Editing a nanobody against a Fibrobacter protein

The chemical problem at this site was how to cover acidic and greasy side chains with the same few loops. A carboxylate that gives up its water needs a polar partner in return, while a hydrophobic patch needs a close fit. The target was a cytoplasmic protein from an unclassified Fibrobacter, possibly just one domain of it, and the binder was a nanobody.

The target sequence: MTILLYMNFDELHKLSFKNRGVLSTATQCGCFYCKRLFAPSEITEWTDDGEETALCPYCSIDSVIPNLDNTLNAELLETMNQKFF

The starting nanobody: QVQLQESGGGLVQAGGSLRLSCAASGRTFSTLNMGWFRQAPGKEREFVAAVIFRIDKTYYADSVKGRFTISRDNAKNTVFLQMNSLKPEDTAVYYCAGSKSGARFRRSDEYNYWGKGTQVTVSS

Predicted complex (target, then binder):
Amino acid sequence: MTILLYMNFDELHKLSFKNRGVLSTATQCGCFYCKRLFAPSEITEWTDDGEETALCPYCSIDSVIPNLDNTLNAELLETMNQKFF
Amino acid sequence: QVQLQESGGGLVQAGGSLRLSCAASGRTFSTLNMGWFRQAPGKEREFVAAVIFRIDKTYYADSVKGRFTISRDNAKNTVFLQMNSLKPEDTAVYYCAGSKSGARFRRSDEYNYWGKGTQVTVSS
């Protein structure tokens, strides 16, 4: 049951940091600044402090989170945007 | 490497204004997200304001909204904090900070570069 995997917003926020590994296994991700969904393969830039944190290919903010358990959608990105921006 | 130096602190009466400056040296200032934090004696360092360079947006702690304004001058490698309508509760050491992160700007542990701080004292 996917309800038991509901994300803590603070934990989801932490997935925007040093996320190269988790993004390498995800099929979808999204940016909670610009609220776009996209494939991790579109990510071409990473932070220059070790290249472990993704930059959004559309707005360049390090606010990219992976889709875990099919919970990522436009509403979640909107909520994350309002909470952290 | 980036080095940050704050200035402009001092003693001011409640209701007064101060403008803090943070001079930066180093190659990457124009691509850093800049923030101000403050720490009163016996308290944890708390977020005050940030400017996120890629989106050119500013953010503030609720306690300072409408009274404080952060800005930056990339030509001078300087970030400013204009503080108006000062209250005794604003008394603290104010720190300039820089981060490569634009998404986690409220967290002090996400900032890589810190100044030494400047004291602001607001008398009643």

All structures and changes in binding came from a computer model, not from the bench. Residues were numbered sequentially along each chain, without an antibody numbering scheme. Every edit was in the binder, and each mutant was compared with the parent, meaning the best design up to that point.

We begin in CDR3, with p.Gly102Ala and p.Ala103Pro. Both original residues made backbone hydrogen bonds to the target's Asp62, and Ala103 also bonded to its His13 and lay against Phe32, Asp62 and Ser63. According to the model, the pair greatly decreased binding. The mutant could not be placed reliably, but proline was a natural suspect, since it has no backbone NH to donate.

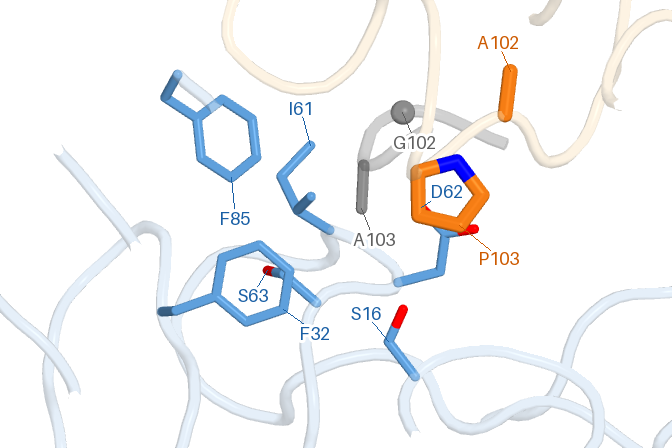
The p.Ala103Pro and p.Gly102Ala mutant laid onto the parent's pose near target Phe32, Asp62 and Ser63, with old side chains gray, new ones orange and target residues blue. Only one of the repeated predictions is pictured each time, with dashes for its possible hydrogen bonds; the discussion ignores those that don't recur across predictions.

Next, p.Ala103Pro came with p.Ile55Val in CDR2, where isoleucine rested on the target's Tyr33 and Ile61. The predicted verdict was sharply reduced binding, again with no trustworthy pose. The shared proline strengthened the suspicion that position 103 needed a free backbone NH.

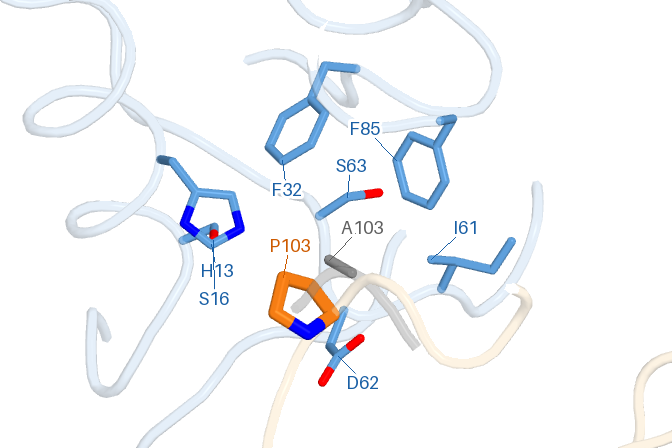
The p.Ala103Pro edit near target His13, Phe32, Asp62 and Ser63.

Another mutant combined p.Ile55Val with p.Ala103Val and p.Arg107Asp, the arginine having only grazed the target's His13. Introducing these lowered the predicted affinity and left the pose uncertain. Valine kept the NH but might have crowded alanine's niche, and the new aspartate brought negative charge toward an acidic surface.

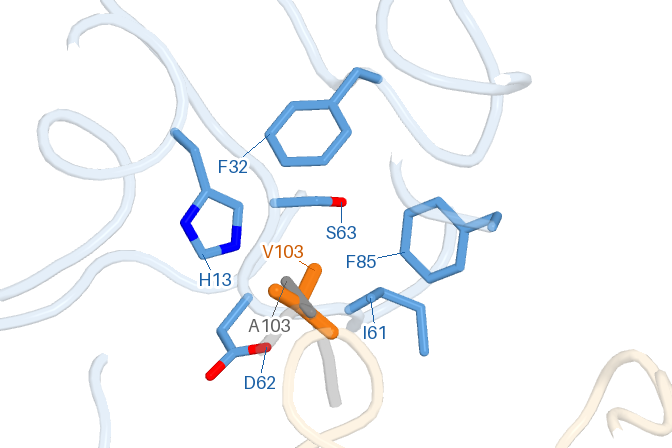
The p.Ala103Val edit near target His13, Phe32, Asp62 and Ser63.

Then p.Ile55Val was paired with p.Asp56Gly, at a neighbor with no lasting target contact. This weakened predicted binding, and no dependable arrangement emerged. Glycine might have loosened CDR2, though the two edits could not be separated.

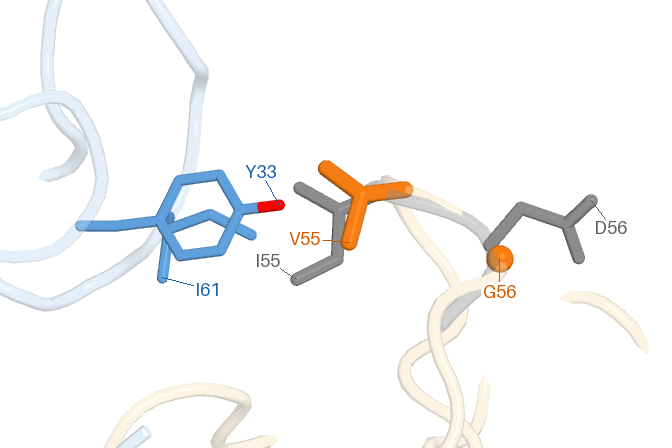
The p.Ile55Val and p.Asp56Gly edits with target Tyr33 and Ile61.

Back in CDR3 came p.Lys100Trp and p.Arg104Val. Lys100 formed a salt bridge with the target's Asp48. Arg104 formed one with its Asp62, hydrogen-bonded to Ser16, and leaned on His13 and Phe17. According to the model, binding fell steeply, with no credible pose. Replacing two cations with hydrophobic residues probably left the target's carboxylates short of partners.

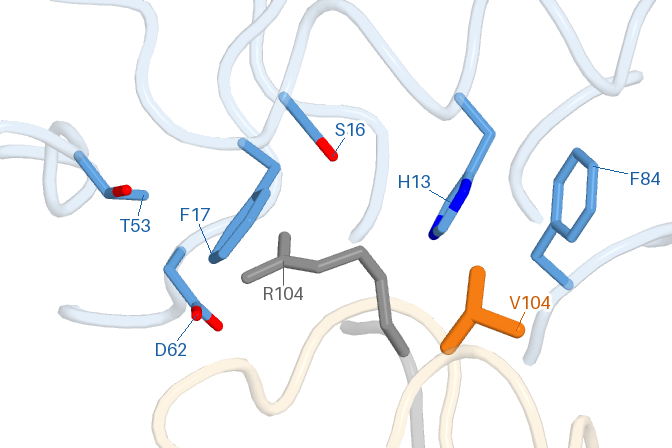
The p.Arg104Val edit near target His13, Ser16, Phe17 and Asp62.

The edits p.Ile55Pro and p.Glu110Ala replaced the isoleucine on the target's Tyr33 and Ile61 and a glutamate that brushed its Phe17. The computed verdict was reduced binding, and the placement was unreliable. Proline might have bent CDR2 away from that hydrophobic patch.

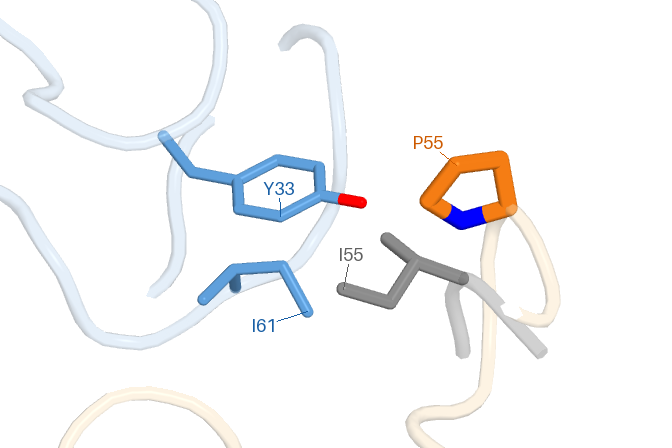
The p.Ile55Pro edit with target Tyr33 and Ile61.

A further mutant joined p.Ile55Val and p.Ala103Pro to p.Ile52Leu, where isoleucine scarcely reached the target's Ile61. Introducing the three lowered predicted affinity severely, without a convincing pose. Every mutant with Pro103 had fallen far behind, so this said little about the CDR2 edits.

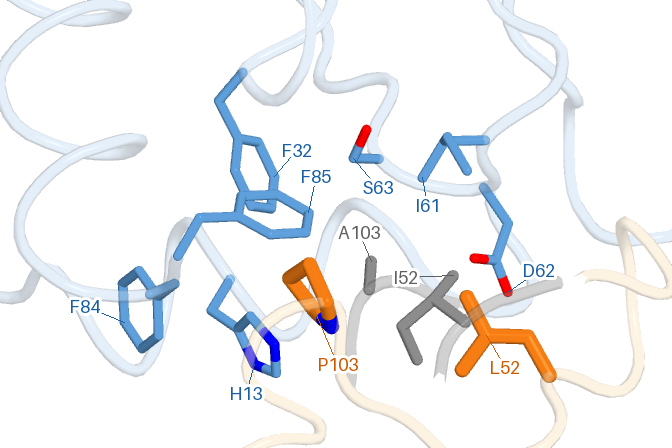
The p.Ala103Pro and p.Ile52Leu edits near target His13, Ile61, Asp62 and Phe85.

The pair p.Ser101Gly and p.Arg104Lys altered two residues that hydrogen-bonded to the target's Asp62. It weakened modelled binding and left the geometry in doubt. Charge alone was apparently not enough: lysine lacks arginine's flat, multidentate guanidinium, and glycine lacks serine's hydroxyl.

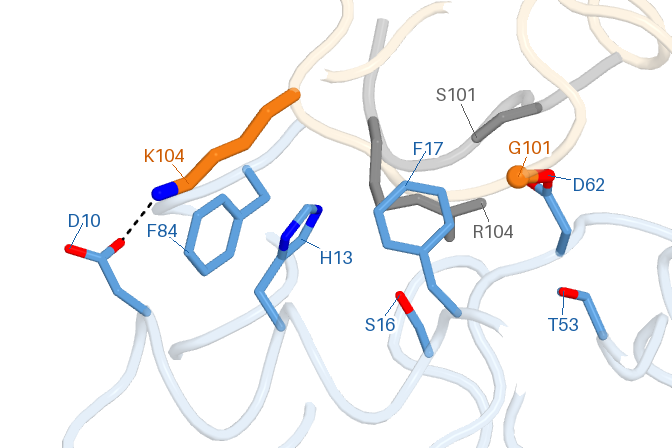
The p.Arg104Lys and p.Ser101Gly edits near target Asp10, His13, Ser16 and Asp62.

Next came p.Lys57Arg, p.Ser101Glu and p.Gly102Ala. Lys57 skimmed the target's Tyr33, while the other two positions bonded to its Asp62. According to the model, binding decreased greatly, and no pose could be trusted. Glutamate was the likeliest cause, since it set one carboxylate beside another.

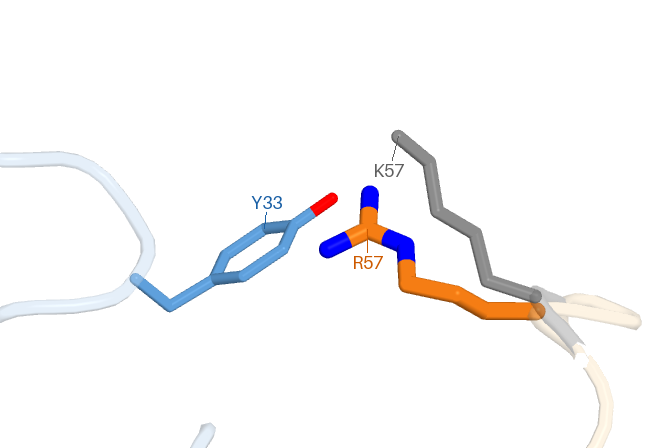
The p.Lys57Arg edit, with the mutant laid onto the parent's pose beside target Tyr33.

Now consider p.Ile52Leu, p.Ile55Val and p.Gly102Ala together. The two isoleucines faced the target's Tyr33 and Ile61 patch, and the glycine offered only its backbone to Asp62. The predicted verdict was greatly improved binding, and this mutant became the parent.

Leu52 reached the target's Phe85, Val55 still covered Tyr33 and Ile61, and Ala102 added packing on Ile61 while keeping the backbone bond. The binder's Arg54 gained a salt bridge to target Glu45, and its Ser30 met target Asp48 as Lys100 let go of it. The gain probably reflected a closer hydrophobic fit. All three edits had appeared in losing mutants, so either their earlier companions had masked them or they worked only in combination.

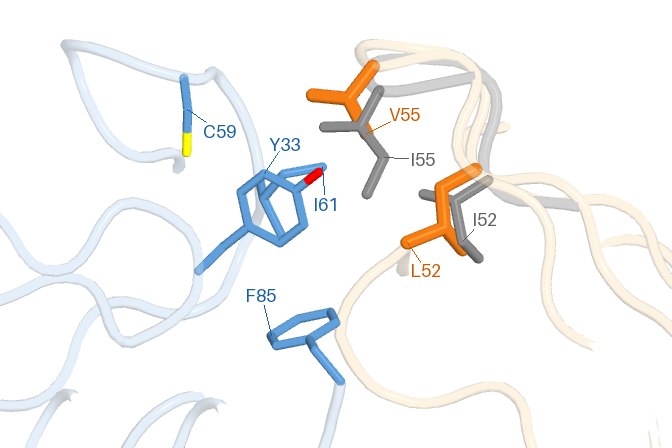
The p.Ile55Val and p.Ile52Leu edits with target Tyr33, Ile61 and Phe85.

On this parent, p.Phe53Leu in CDR2 and p.Ser108Pro in CDR3 changed residues with no persistent target contact. Introducing them raised the predicted affinity, and both were carried forward. Neither new residue engaged the target, so contacts did not explain the gain; proline might have stiffened CDR3.

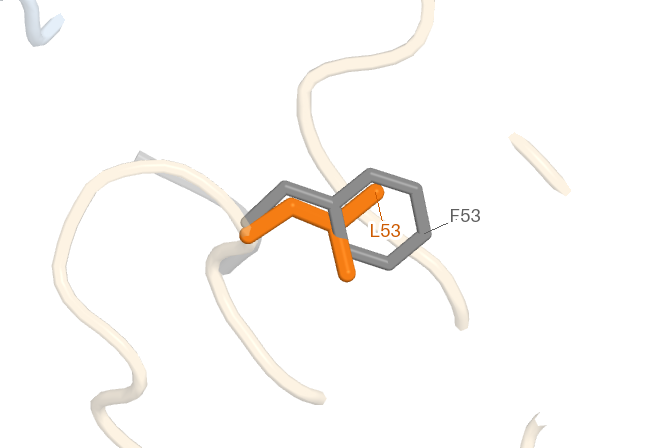
The p.Phe53Leu edit, with no target residue close enough to draw.

The next mutant carried p.Ser30Arg, p.Lys100Arg and the reversion p.Ala102Gly. In the parent, Ser30 hydrogen-bonded to the target's Asp48, Lys100 formed a salt bridge with its Asp49, and Ala102 touched Ile61. The combination weakened predicted binding drastically. Arg100 kept the salt bridge, but Arg30 merely lay against Asp48, and Gly102 lost Ile61. This suggested that the alanine methyl mattered, although the arginines might have shared the blame.

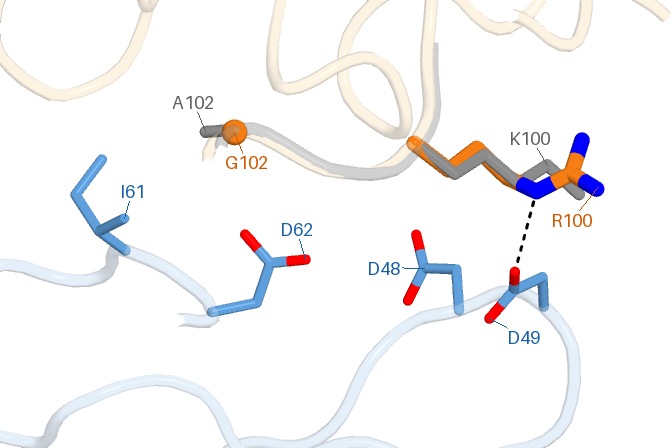
The p.Lys100Arg and p.Ala102Gly edits with target Asp48, Asp49, Ile61 and Asp62.

In CDR1, p.Thr31Leu and p.Asn33Ala replaced two polar residues that made no regular contact with the target. According to the model, they increased binding, and the mutant became the parent. The new side chains also stayed off the target, but the binder's Arg27 gained a salt bridge to target Asp48, its Leu32 settled against target Asp62, and its Arg104 paired with target Asp10. The effect was presumably indirect, through the seating of the loops.

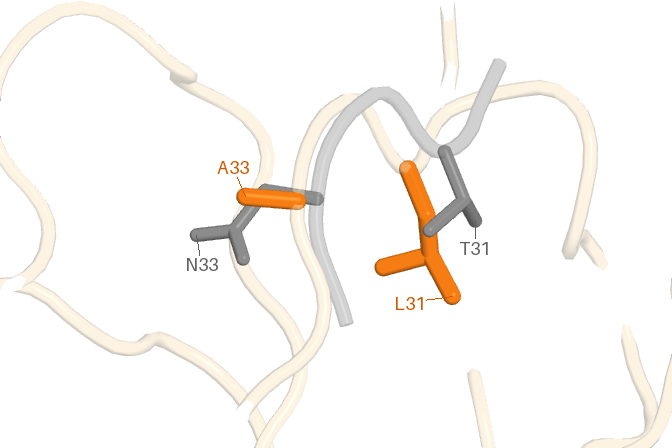
The p.Thr31Leu and p.Asn33Ala edits, with no target residue close enough to draw.

Then came p.Ser30Tyr, p.Leu52Met and p.Arg54Lys. Ser30 sat against the target's Asp48, Leu52 spanned its Tyr33, Ile61 and Phe85, and Arg54 touched Ser60 while pairing with Glu45. The computed verdict was much reduced binding. Tyrosine and methionine kept the same neighbors, but lysine lost Glu45, perhaps for lack of reach. The binder's Arg104 also left target Asp10 and Phe84, so the loss might have had several sources.

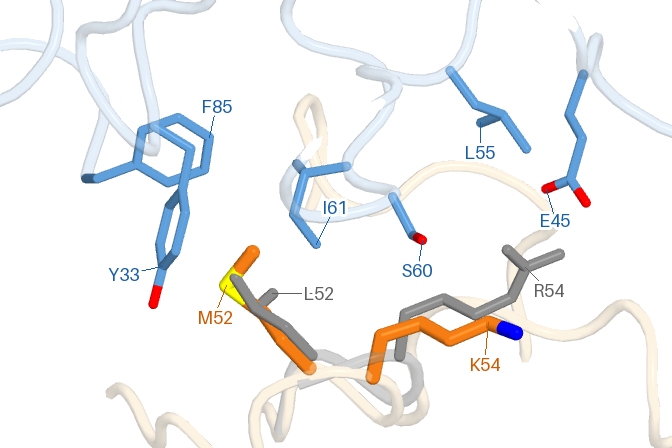
The p.Leu52Met and p.Arg54Lys edits with target Tyr33, Glu45, Ser60, Ile61 and Phe85.

Another mutant paired p.Ser101Gly with p.Arg106Ser. Ser101 hydrogen-bonded to the target's Asp62, and Arg106 to the backbone of its Phe84. Introducing the pair lowered predicted affinity. Both bonds disappeared, as did the packing of binder Arg104 on Phe84. The shorter residues probably could not reach their partners.

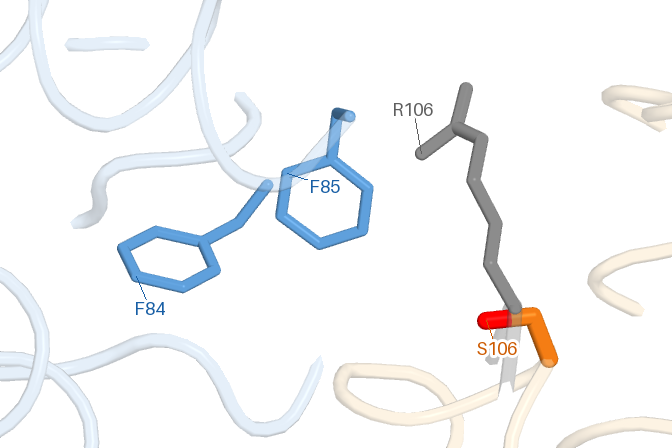
The p.Arg106Ser edit with target Phe84 and Phe85.

The edits p.Tyr59Gln and p.Lys100Ser replaced a tyrosine lying on the target's Phe85 and a lysine lying against its Asp49. They weakened predicted binding. Gln59 stayed on Phe85 and even bonded to its backbone, but Ser100 hardly reached the target, and binder Arg104 lost target Asp10. The new hydrogen bond apparently did not repay the loss of an aromatic ring and a long cation.

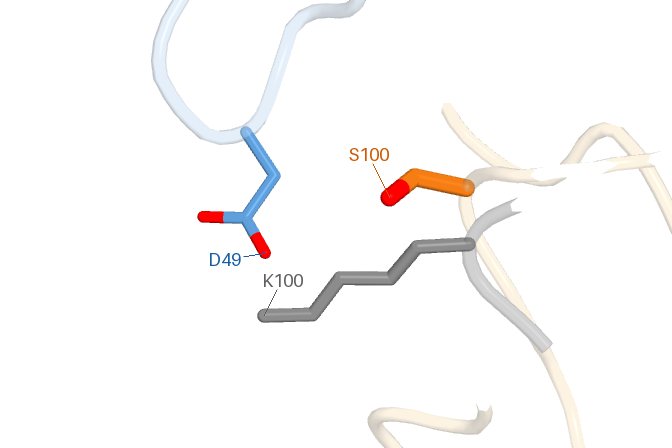
The p.Lys100Ser edit with target Asp49.

The pair p.Leu32Ile and p.Arg54Ile changed the leucine against the target's Asp62 and the arginine paired with its Glu45. According to the model, binding decreased greatly. Ile32 drew away from the target, and Ile54 kept Ser60 but could form no salt bridge. Binder Arg104 also shifted from target Asp10 to Asp62. Both replacements of Arg54 had forfeited Glu45, which pointed to that pairing without isolating it.

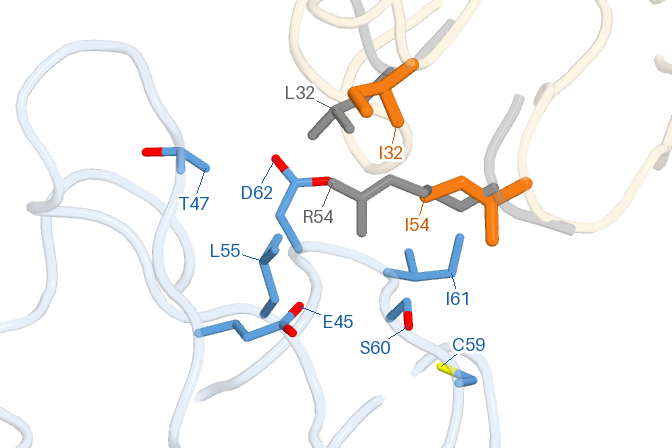
The p.Arg54Ile and p.Leu32Ile edits near target Glu45, Ser60, Ile61 and Asp62.

The best design overall carried p.Thr31Leu, p.Asn33Ala, p.Ile52Leu, p.Phe53Leu, p.Ile55Val, p.Gly102Ala and p.Ser108Pro. It was predicted to bind far better than the starting nanobody, and its interface was modelled with confidence.

Its sequence: QVQLQESGGGLVQAGGSLRLSCAASGRTFSLLAMGWFRQAPGKEREFVAAVLLRVDKTYYADSVKGRFTISRDNAKNTVFLQMNSLKPEDTAVYYCAGSKSAARFRRPDEYNYWGKGTQVTVSS

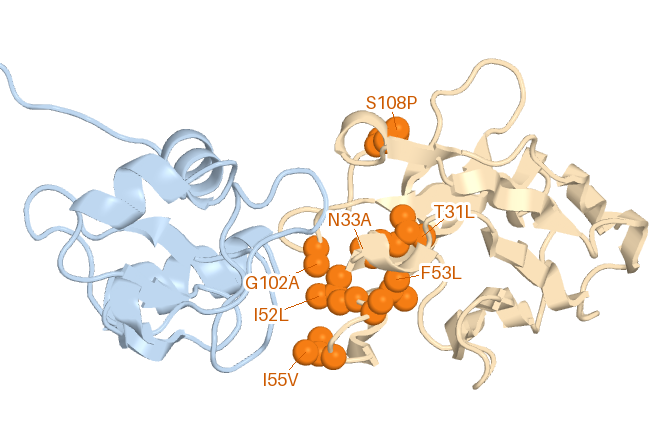
The whole final complex, with the target pale blue, the binder pale orange and side chains that differ from the start as orange spheres.

So what did this target want? Since the edits always came in groups, the lessons for single positions remained inferences. At the center, the predictions favored a CDR3 that cradled the target's Asp62, with a serine hydroxyl at binder position 101 and small alanines at 102 and 103 whose backbones could hydrogen-bond. For the target's Tyr33, Ile61 and Phe85, they favored leucine at 52 and valine at 55, with the binder's aromatic Tyr59 and Phe105 also covering Phe85.

Around that core, they favored long cations: binder Arg27, Arg54, Lys100 and Arg104 facing target Asp48, Glu45, Asp49 and Asp10, respectively, and binder Arg106 reaching the backbone of target Phe84. Binder Phe29, Ser30 and Leu32 added packing from CDR1, and edits away from the interface seemed able to help indirectly. The predictions argued against proline or valine at 103, proline at 55, an acid or glycine at 101, bulky residues at 30, and shortening the arginines at 54 and 104, even to lysine.